Designing a minibinder for 6-carboxy-5,6,7,8-tetrahydropterin synthase

The target is 6-carboxy-5,6,7,8-tetrahydropterin synthase from Cytophagales. Its site spans strands, loops and helices, mixing exposed leucines with histidines and charged side chains.

Target sequence: MLSITKEFRFEAAHRISNHGGDCKNLHGHSYILYVTVSAEEPDEQDMLIDFKLLKSIVKEQVLNHFDHVLILKRNKPNEALQALTDQKICWFEHEPTVERMLLFIRDALIHALPTTVQLYKLKLYETASSFGEWENKP

We start from a 77-residue binder, two helices joined by an acidic loop: QKKKLTKKDLAAIQNMIKSLKKFENFFKRKKEDEDDDDDDDDDGEEDEESRAMMQALAEDFNKHLEAFDKIVEKLSQ

Predicted complex (target, then binder):
């Protein structure tokens, strides 16, 4: 099994409800996303996938949704904010934790990648020392 | 049972609008820079300044959040 990884960066702010519901502070992060794809063999051009193609897929499917936005769970307080701003909001039906963001990214990329490769791993850093990870395990 | 907005409620809403406008302006400026240069490998040093600015914007937003959430709760009753 052969794999390649490309690094992506984006900036967003999100709110996570705490247990008890009183502290719903906004937190801004410079996220770092690693996308790993795999195949058994290179293609006819000796690549798994062109890095420029991978970049364009991730930009269209992920970065256009997450970069330079507020990421908010759809609920009454957060929907009230929408009326106050033209700032783009990315709406989640669950708390926009790093875990839920990873699941969104997984679903978007699985369907967008060429059939010659598989999405193998995602790693999403929220801070320099804190990350979530998804792996494509049989 | 009060559904009427007080003068303090209106000031709190105005503060939230101003805070959200700062985020809008910050994100708009960053997006325009990225769109102008799609093959740029310039990484690293801007990230620390951007992170600090975003933290400051988040702190400004959070100052008004409790007052705003109380207004939303009042209007929902």
């Amino acid at each position: 099994m052969l794999s390649i990884t490309k690094e992506f960066r984006f900036e967003a702010a999100h709110r996570i409800s705490n247990h008890g519901g009183d502290c719903k502070n906004l937190h801004g992060h410079s996220y770092i996303l690693y996308v790993t794809v795999s195949a058994e063999e290179p293609d006819e051009q000796d690549m798994l996938i062109d890095f420029k193609l991978l970049k364009s897929i991730v930009k269209e499917q992920v970065l256009n949704h997450f970069d330079h936005v507020l990421i908010l769970k759809r609920n009454k307080p957060n929907e009230a904010l929408q009326a106050l701003t033209d700032q783009k909001i990315c709406w989640f039906e669950h708390e926009p934790t790093v875990e839920r963001m990873l699941l969104f990214i997984r679903d978007a990329l699985i369907h967008a990648l060429p059939t010659t490769v598989q999405l193998y791993k995602l790693k999403l850093y929220e801070t320099a020392s804190s990350f979530g990870e998804w792996e494509n395990k049989p | 049972q009060k559904k009427k907005l007080t003068k303090k409620d209106l000031a709190a809403i105005q503060n939230m609008i101003k805070s959200l406008k700062k985020f809008e302006n910050f994100f708009k400026r960053k997006k325009e820079d990225e769109d102008d240069d799609d093959d740029d490998d310039d990484d690293g040093e801007e990230d620390e300044e951007s992170r600090a600015m975003m933290q400051a914007l988040a702190e400004d937003f959070n100052k008004h959040l409790e007052a705003f959430d109380k207004i939303v709760e009042k209007l929902s009753q």

All structures and outcomes here are computed, and none is measured. Each trial makes swaps in the baseline, the best binder so far. Target residues are always called such; all others are the binder's.

Problem: Is Ile17Leu/Asp39Glu an upgrade over the baseline for binding?

Solution: No, it's a large predicted downgrade. Ile17, in the first helix, rests against target Leu84, which the differently branched leucine only grazes. Loop residue 39 loses its faint contact with target Lys52 and Lys55, while Asp37 pairs with the latter. These small changes hardly explain so large a loss.

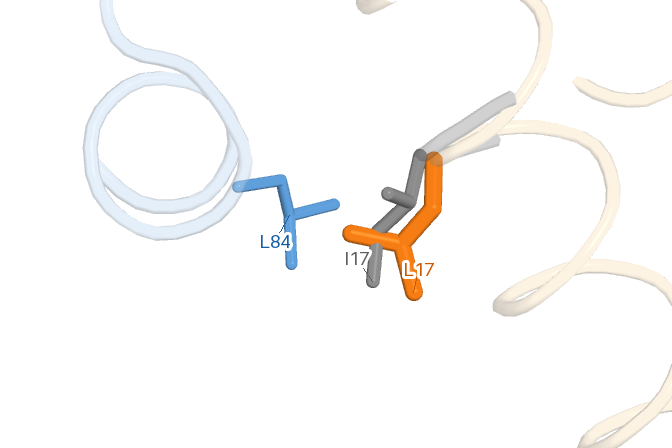
Ile17Leu beside target Leu84, with the old side chain gray, the new one orange and target residues blue. In every panel, a dashed line is a polar contact in that particular model; the text counts only contacts that most of the models share.

Problem: Is the Lys31Arg/Asp38Thr/Phe61Tyr/Phe68Leu variant worse at binding than the baseline?

Solution: Yes, it is predicted to be far worse, and it cannot be placed reliably. In the baseline's second helix, Phe61 meets target Leu26 and Leu81, and Phe68 covers target Ala80, Leu81 and Leu84. Adding a hydroxyl and removing a ring may spoil this greasy fit, though the backbone hydrogen bonds linking Lys31 and Asp38 to target His68 and Lys55 are also at stake.

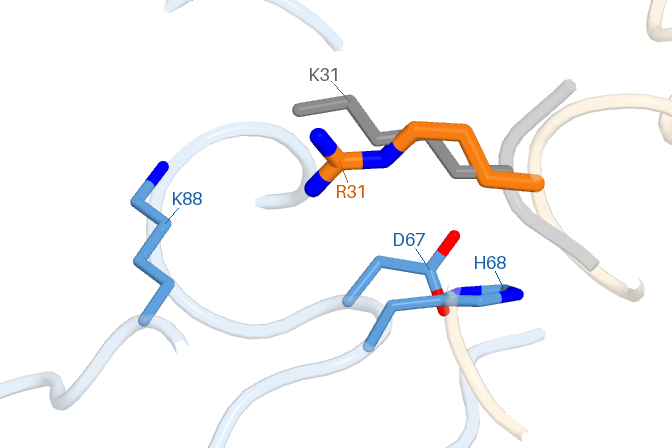
Lys31Arg with target Asp67, His68 and Lys88.

Problem: Assume Leu20Ala/Phe27Leu/Lys30Met/Leu65Met were introduced. Is binding predicted to drop?

Solution: Yes, it's predicted to drop steeply, leaving no trustworthy complex. Along the first helix, Leu20 normally touches target Leu84 and Thr85, and Phe27 sits among target Ala12, His68, Val69 and Gln87. Smaller side chains probably leave gaps, but the methionines, near target His68 and Arg15, may share the blame.

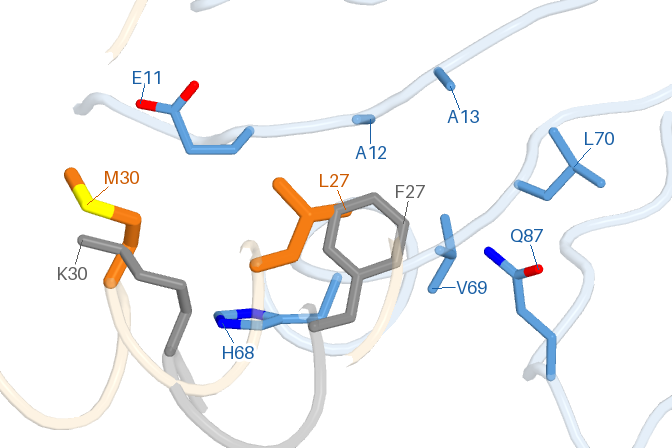
Phe27Leu/Lys30Met with target Ala12, His68, Val69 and Gln87.

Problem: Is it true that Phe61Ile/His64Tyr would leave binding unaffected?

Solution: No, predicted binding rises, and both swaps enter the baseline. Ile61 keeps target Leu26 but gives up target Leu81, while residue 64 makes no lasting contact in either form. Elsewhere, Lys30 gains a salt bridge to target Glu11, and Gln55 a hydrogen bond to the backbone of target Gly28. A smaller hydrophobic residue may let the helix settle differently, though neither swap is tested alone.

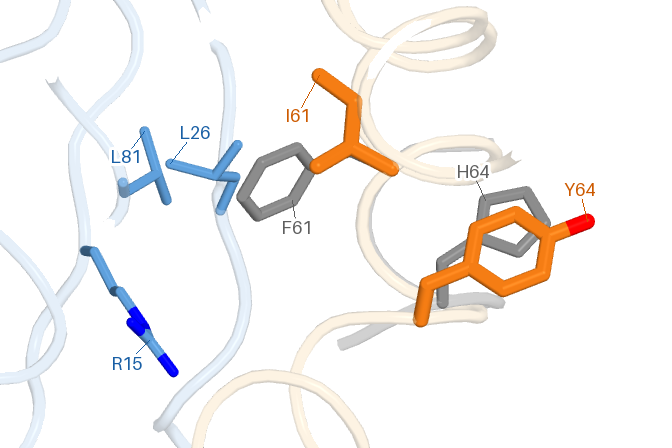
Phe61Ile/His64Tyr with target Arg15, Leu26 and Leu81.

Problem: Is Arg51Gln/Met54Ile/Gln55Gly/Asp69Thr an upgrade over the baseline?

Solution: No, it's a large computed downgrade. Gln51 gains hydrogen bonds to the target backbone, but Ile54 loses methionine's reach to target Ala12 and His29, Gly55 drops the bond to target Gly28, and Thr69 trades a salt bridge with target Arg15 for a hydrogen bond. Glycine may also loosen the second helix.

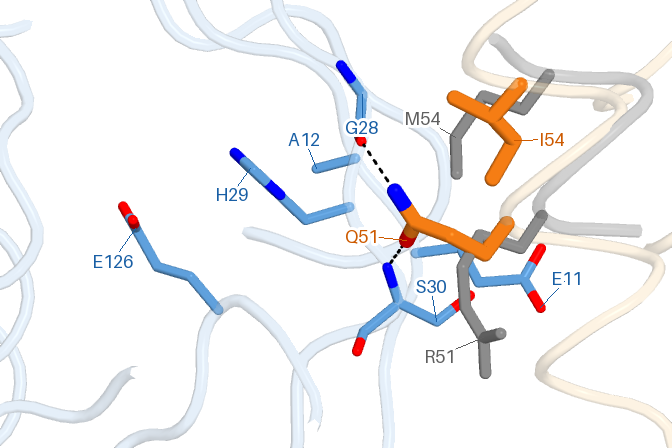
Arg51Gln/Met54Ile with target Glu11, Gly28, His29 and Ser30.

Problem: Is the Phe27Leu/Phe68Val variant worse at binding than the baseline?

Solution: Yes, it is modelled as much worse, with no dependable placement. Each helix loses a ring, one from beside target His68 and Val69, the other from target Leu81 and Leu84. The replacements are hydrophobic, but perhaps too small to cover these surfaces.

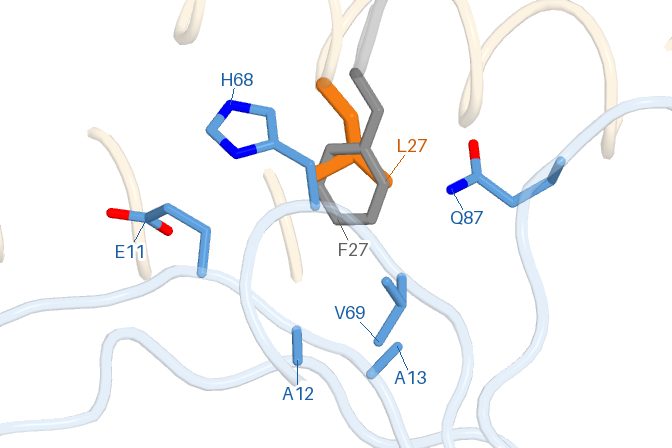
Phe27Leu with target Ala12, His68, Val69 and Gln87.

Problem: Assume Phe27Leu/Val72Gln were introduced. Is binding predicted to drop?

Solution: Yes, it's predicted to drop sharply, and the binder's position becomes uncertain. Val72, late in the second helix, lies against target Lys76 and Ala80, where a polar amide may fit poorly. Still, Phe27Leu has now lost in three different combinations, which suggests that the ring matters.

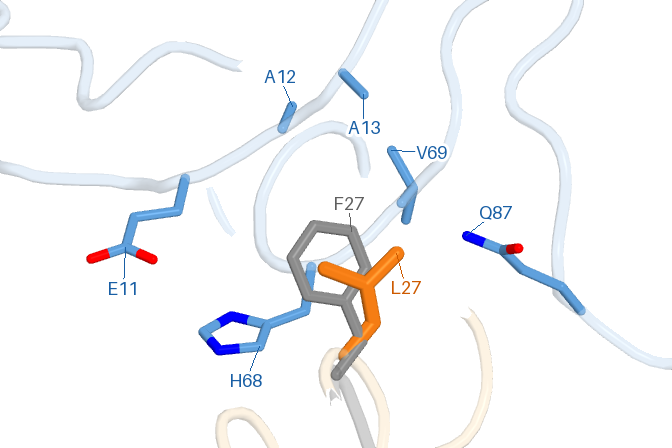
Phe27Leu amid target Ala12, His68, Val69 and Gln87.

Problem: Is it true that Leu20Tyr/Leu65Tyr would leave binding unaffected?

Solution: No, predicted binding falls a long way, and no convincing complex forms. The baseline's Leu20 nestles against target Leu81, Leu84 and Thr85, and its Leu65 against target Arg15 and Asn25. Long, rigid tyrosines could crowd either spot.

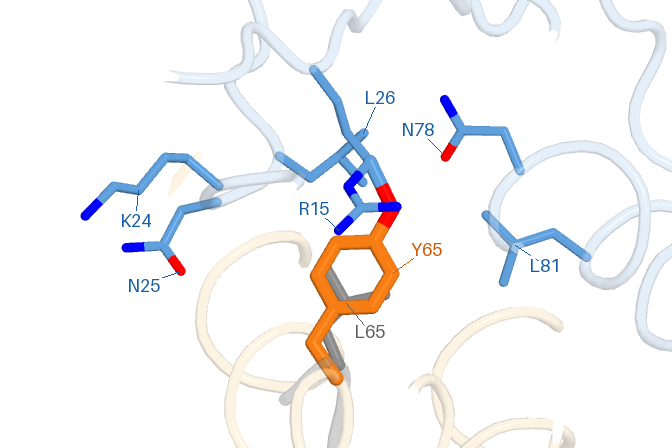
Leu65Tyr with target Arg15, Asn25 and Leu26.

Problem: Is Lys21Ala/Glu49Arg/Arg51Phe/Ala58Ile an upgrade over the baseline?

Solution: No, it's a predicted sideways move, so the baseline stays. Residues 21 and 49 have no settled partner before or after. Residue 51 shifts from target Ser30 to target His29, and Ile58 meets target Leu26 as alanine does. The added hydrophobic bulk may be offset by lost packing on target Glu11 and Ala13.

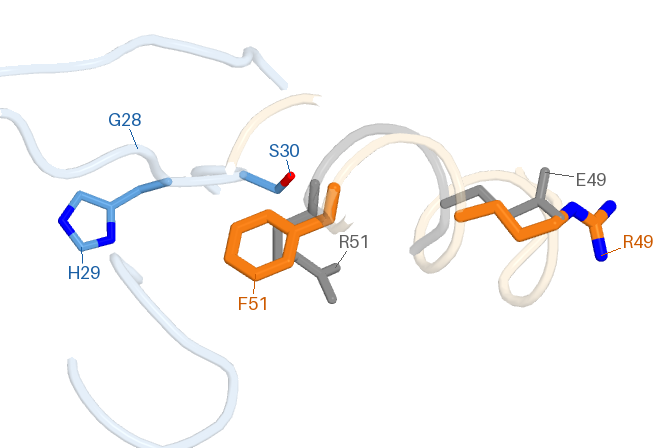
Glu49Arg/Arg51Phe with target Gly28, His29 and Ser30.

Problem: Is the Glu34Phe/Leu65Lys variant worse at binding than the baseline?

Solution: Yes, it is expected to be far worse, and its contacts cannot be assigned. Glu34 has no stable partner in the baseline, so suspicion falls on Lys65, which would replace packing against target Arg15 with a repelling positive charge.

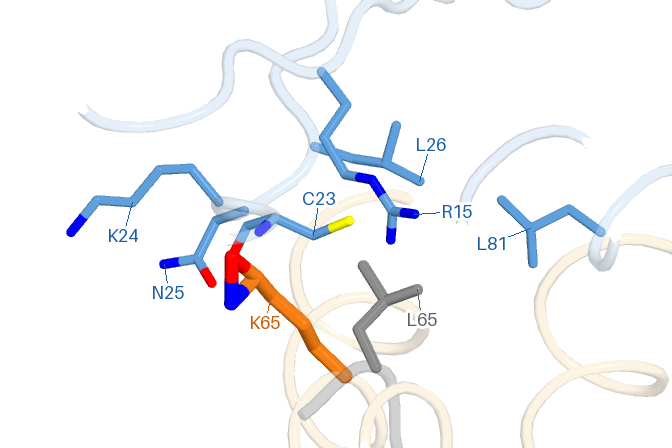
Leu65Lys with target Arg15, Lys24 and Asn25.

Problem: Assume Glu24Ser/Arg51Tyr/Ala58Ile/Lys70Asp were introduced. Is binding predicted to drop?

Solution: No, it's predicted to rise, and all four swaps join the baseline. Glu24, in the first helix, holds a negative charge near target Asp86, whereas serine hydrogen-bonds to that acid. Lys21 and Lys31 also gain salt bridges to target Asp86 and Asp67, though Lys30 loses its own. Tyr51 and Ile58 keep target Ser30 and Leu26, and residue 70 stays unengaged. Relief of repulsion is a plausible cause, but it is not isolated.

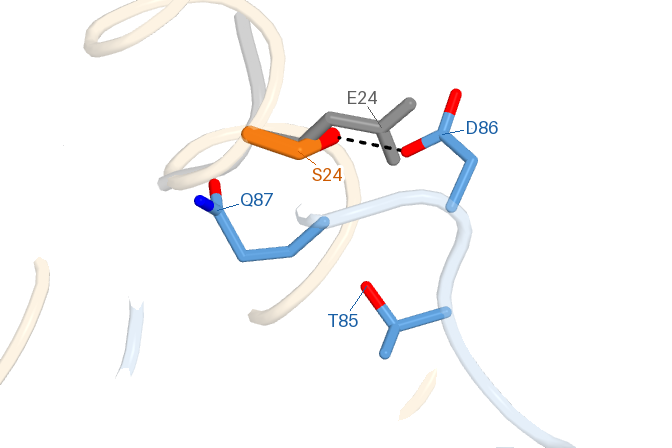
Glu24Ser with target Thr85, Asp86 and Gln87.

Problem: Is it true that Phe23Trp/Gln55Arg would leave binding unaffected?

Solution: No, computed binding drops greatly. Trp23 adds packing on target Ala13 and Leu70 and a hydrogen bond to target Gln87. Yet Phe27 loses target Ala12 and Val69, Lys21 loses its salt bridge, and Arg55 lacks glutamine's bond to target Gly28. The bigger ring may gain contacts at its neighbours' expense.

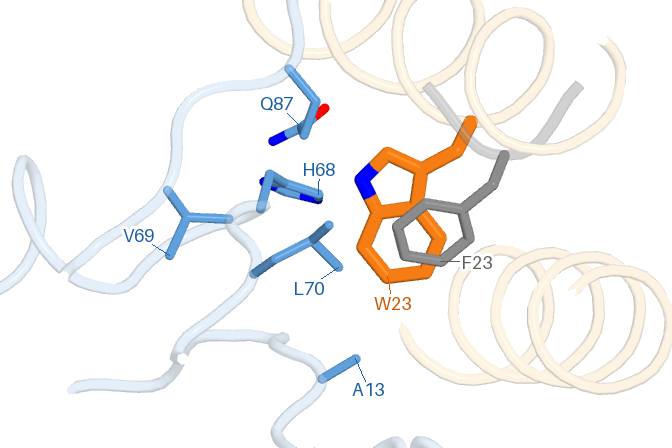
Phe23Trp with target Ala13, Leu70 and Gln87.

Problem: Is Asp36Ala/Asp47Arg an upgrade over the baseline?

Solution: No, it's modelled as a sideways move and is not kept. Residue 36 remains free of the target. Arg47 nears the like charge of target Arg9 and Asp40 releases target Lys55, but Glu46 leaves the like charge of target Glu11. These loop changes may cancel, or simply matter little.

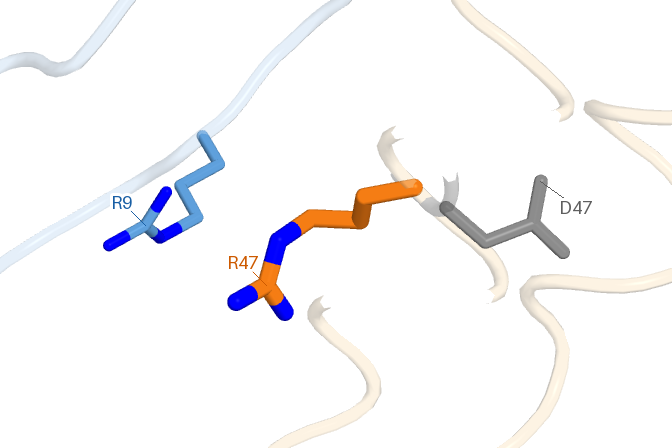
Asp47Arg with target Arg9.

Problem: Is the Leu20Ile/Phe23Asp/Lys31Trp/Asp39Glu variant worse at binding than the baseline?

Solution: Yes, it is predicted to be much worse, with no clear docking arrangement. Ile20 changes the shape facing target Leu84, Asp23 puts a charge where a ring meets target Gln87, and Trp31 cannot form lysine's salt bridge to target Asp67. Any could contribute, while Asp39 has only a glancing contact to lose.

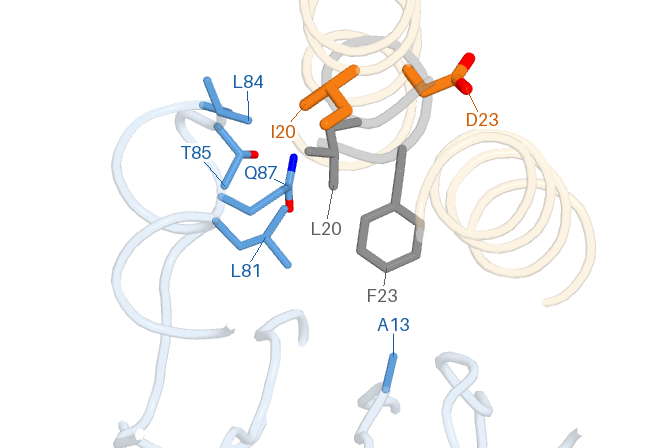
Leu20Ile/Phe23Asp with target Leu84, Thr85 and Gln87.

Problem: Assume Asp41Glu/Leu65Gln were introduced. Is binding predicted to drop?

Solution: Yes, it's predicted to drop. Leu65 spans target Arg15, Asn25 and Leu26, but polar glutamine retains only the arginine. In the loop, Glu41 loses aspartate's salt bridge to target Lys6. Either loss could account for the result.

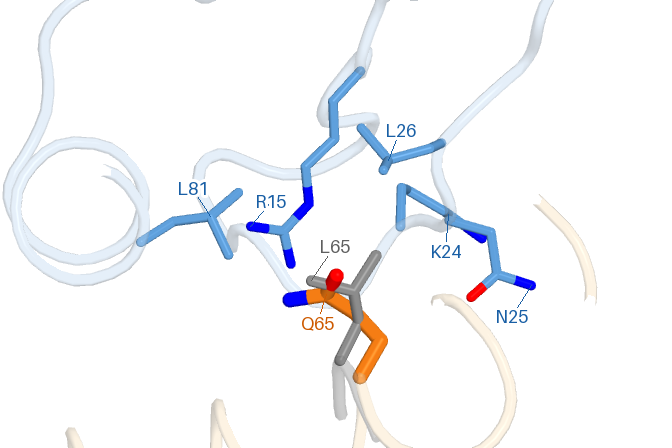
Leu65Gln with target Arg15, Asn25 and Leu26.

Problem: Is it true that Lys31Arg/Asn62Gln would leave binding unaffected?

Solution: Yes, predicted binding is essentially unaffected, and the baseline stands. Asn62 hydrogen-bonds to the backbone of target Leu26, and the longer glutamine also reaches target Cys23 and Asn25. Arg31 exchanges the salt bridge to target Asp67 for a bond to the backbone of target His68. Extra hydrogen bonds may gain little because they replace bonds to water.

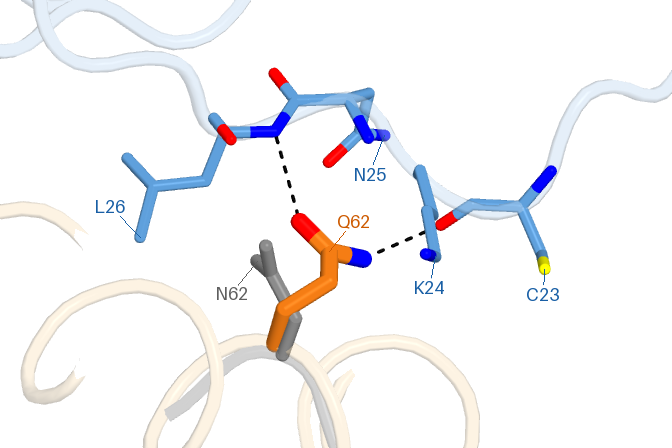
Asn62Gln with target Cys23, Lys24, Asn25 and Leu26.

Problem: Is Leu20Tyr/Asp69Lys an upgrade over the baseline?

Solution: No, it's a severe predicted downgrade, without a credible bound structure. Tyrosine again risks crowding target Leu84 and Thr85, and reversing the charge at 69 would turn attraction to target Arg15 into repulsion.

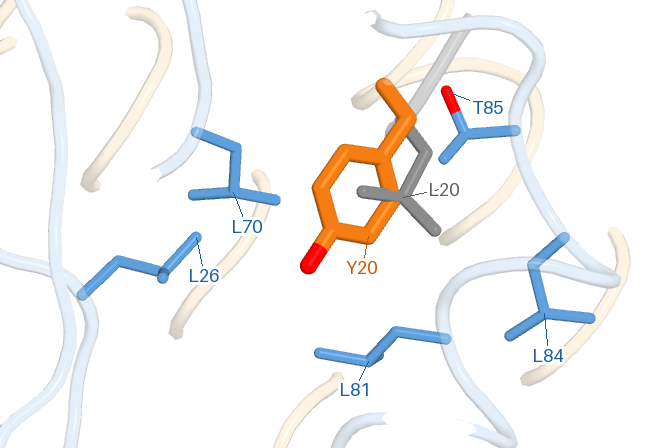
Leu20Tyr with target Leu81, Leu84 and Thr85.

Problem: Is the Ile17Leu/Lys31Tyr/Leu65Phe/Asp69Glu variant worse at binding than the baseline?

Solution: Yes, it is computed to be worse. Leu17 keeps target Leu84, and Glu69 preserves the salt bridge to target Arg15. The likelier costs are Tyr31, which loses target Asp67 and only brushes target His68, and Phe65, which loses target Asn25.

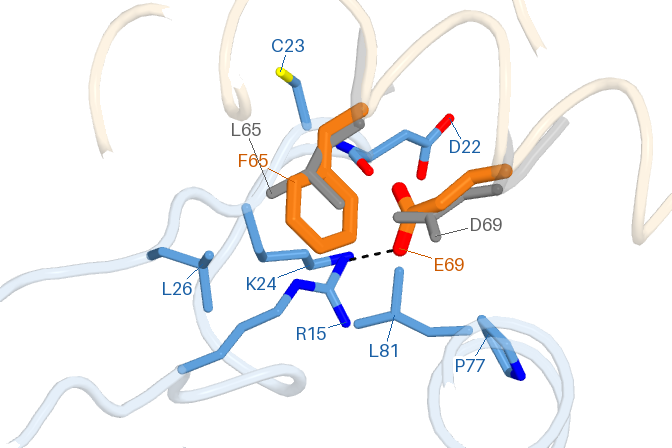
Leu65Phe/Asp69Glu with target Arg15 and Leu26.

The best design carries Glu24Ser/Arg51Tyr/Ala58Ile/Phe61Ile/His64Tyr/Lys70Asp. It is predicted to bind far better than the start, through a confidently modelled interface.

Final sequence: QKKKLTKKDLAAIQNMIKSLKKFSNFFKRKKEDEDDDDDDDDDGEEDEESYAMMQALIEDINKYLEAFDDIVEKLSQ

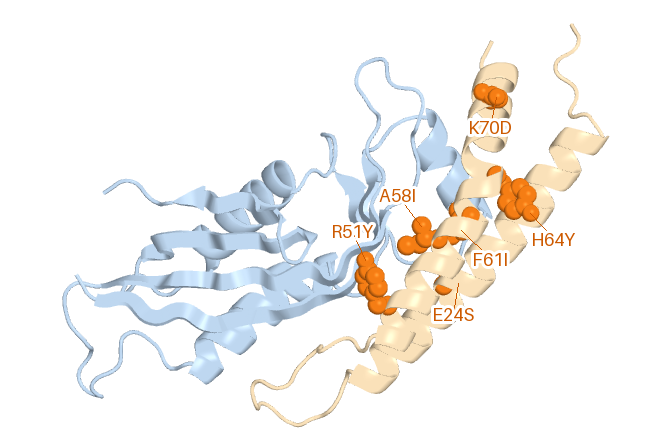
The final complex, with the target pale blue, the binder pale orange and side chains changed from the start as orange spheres.

What, then, does this target want? Since swaps always come in groups, each preference is an inference. The predictions favor hydrophobic cover for target Ala80, Leu81 and Leu84, supplied by Met16, Ile17, Leu20, Phe68 and Val72, and a phenylalanine at 27 beside target His68 and Val69. Around target Leu26 they favor aliphatic side chains, as in Ile58, Ile61 and Leu65.

Among polar contacts, they favor a small neutral hydrogen-bond donor at 24 facing target Asp86, positive charges at 21 and 31 near target Asp86 and Asp67, an acid at 69 for target Arg15, and amides at 55 and 62 for the target backbone. Position 51 and parts of the loop seem more forgiving. The predictions disfavor shrinking Phe27 or Phe68, replacing Leu20 or Leu65, enlarging or charging Phe23, and placing positive charge beside target Arg15.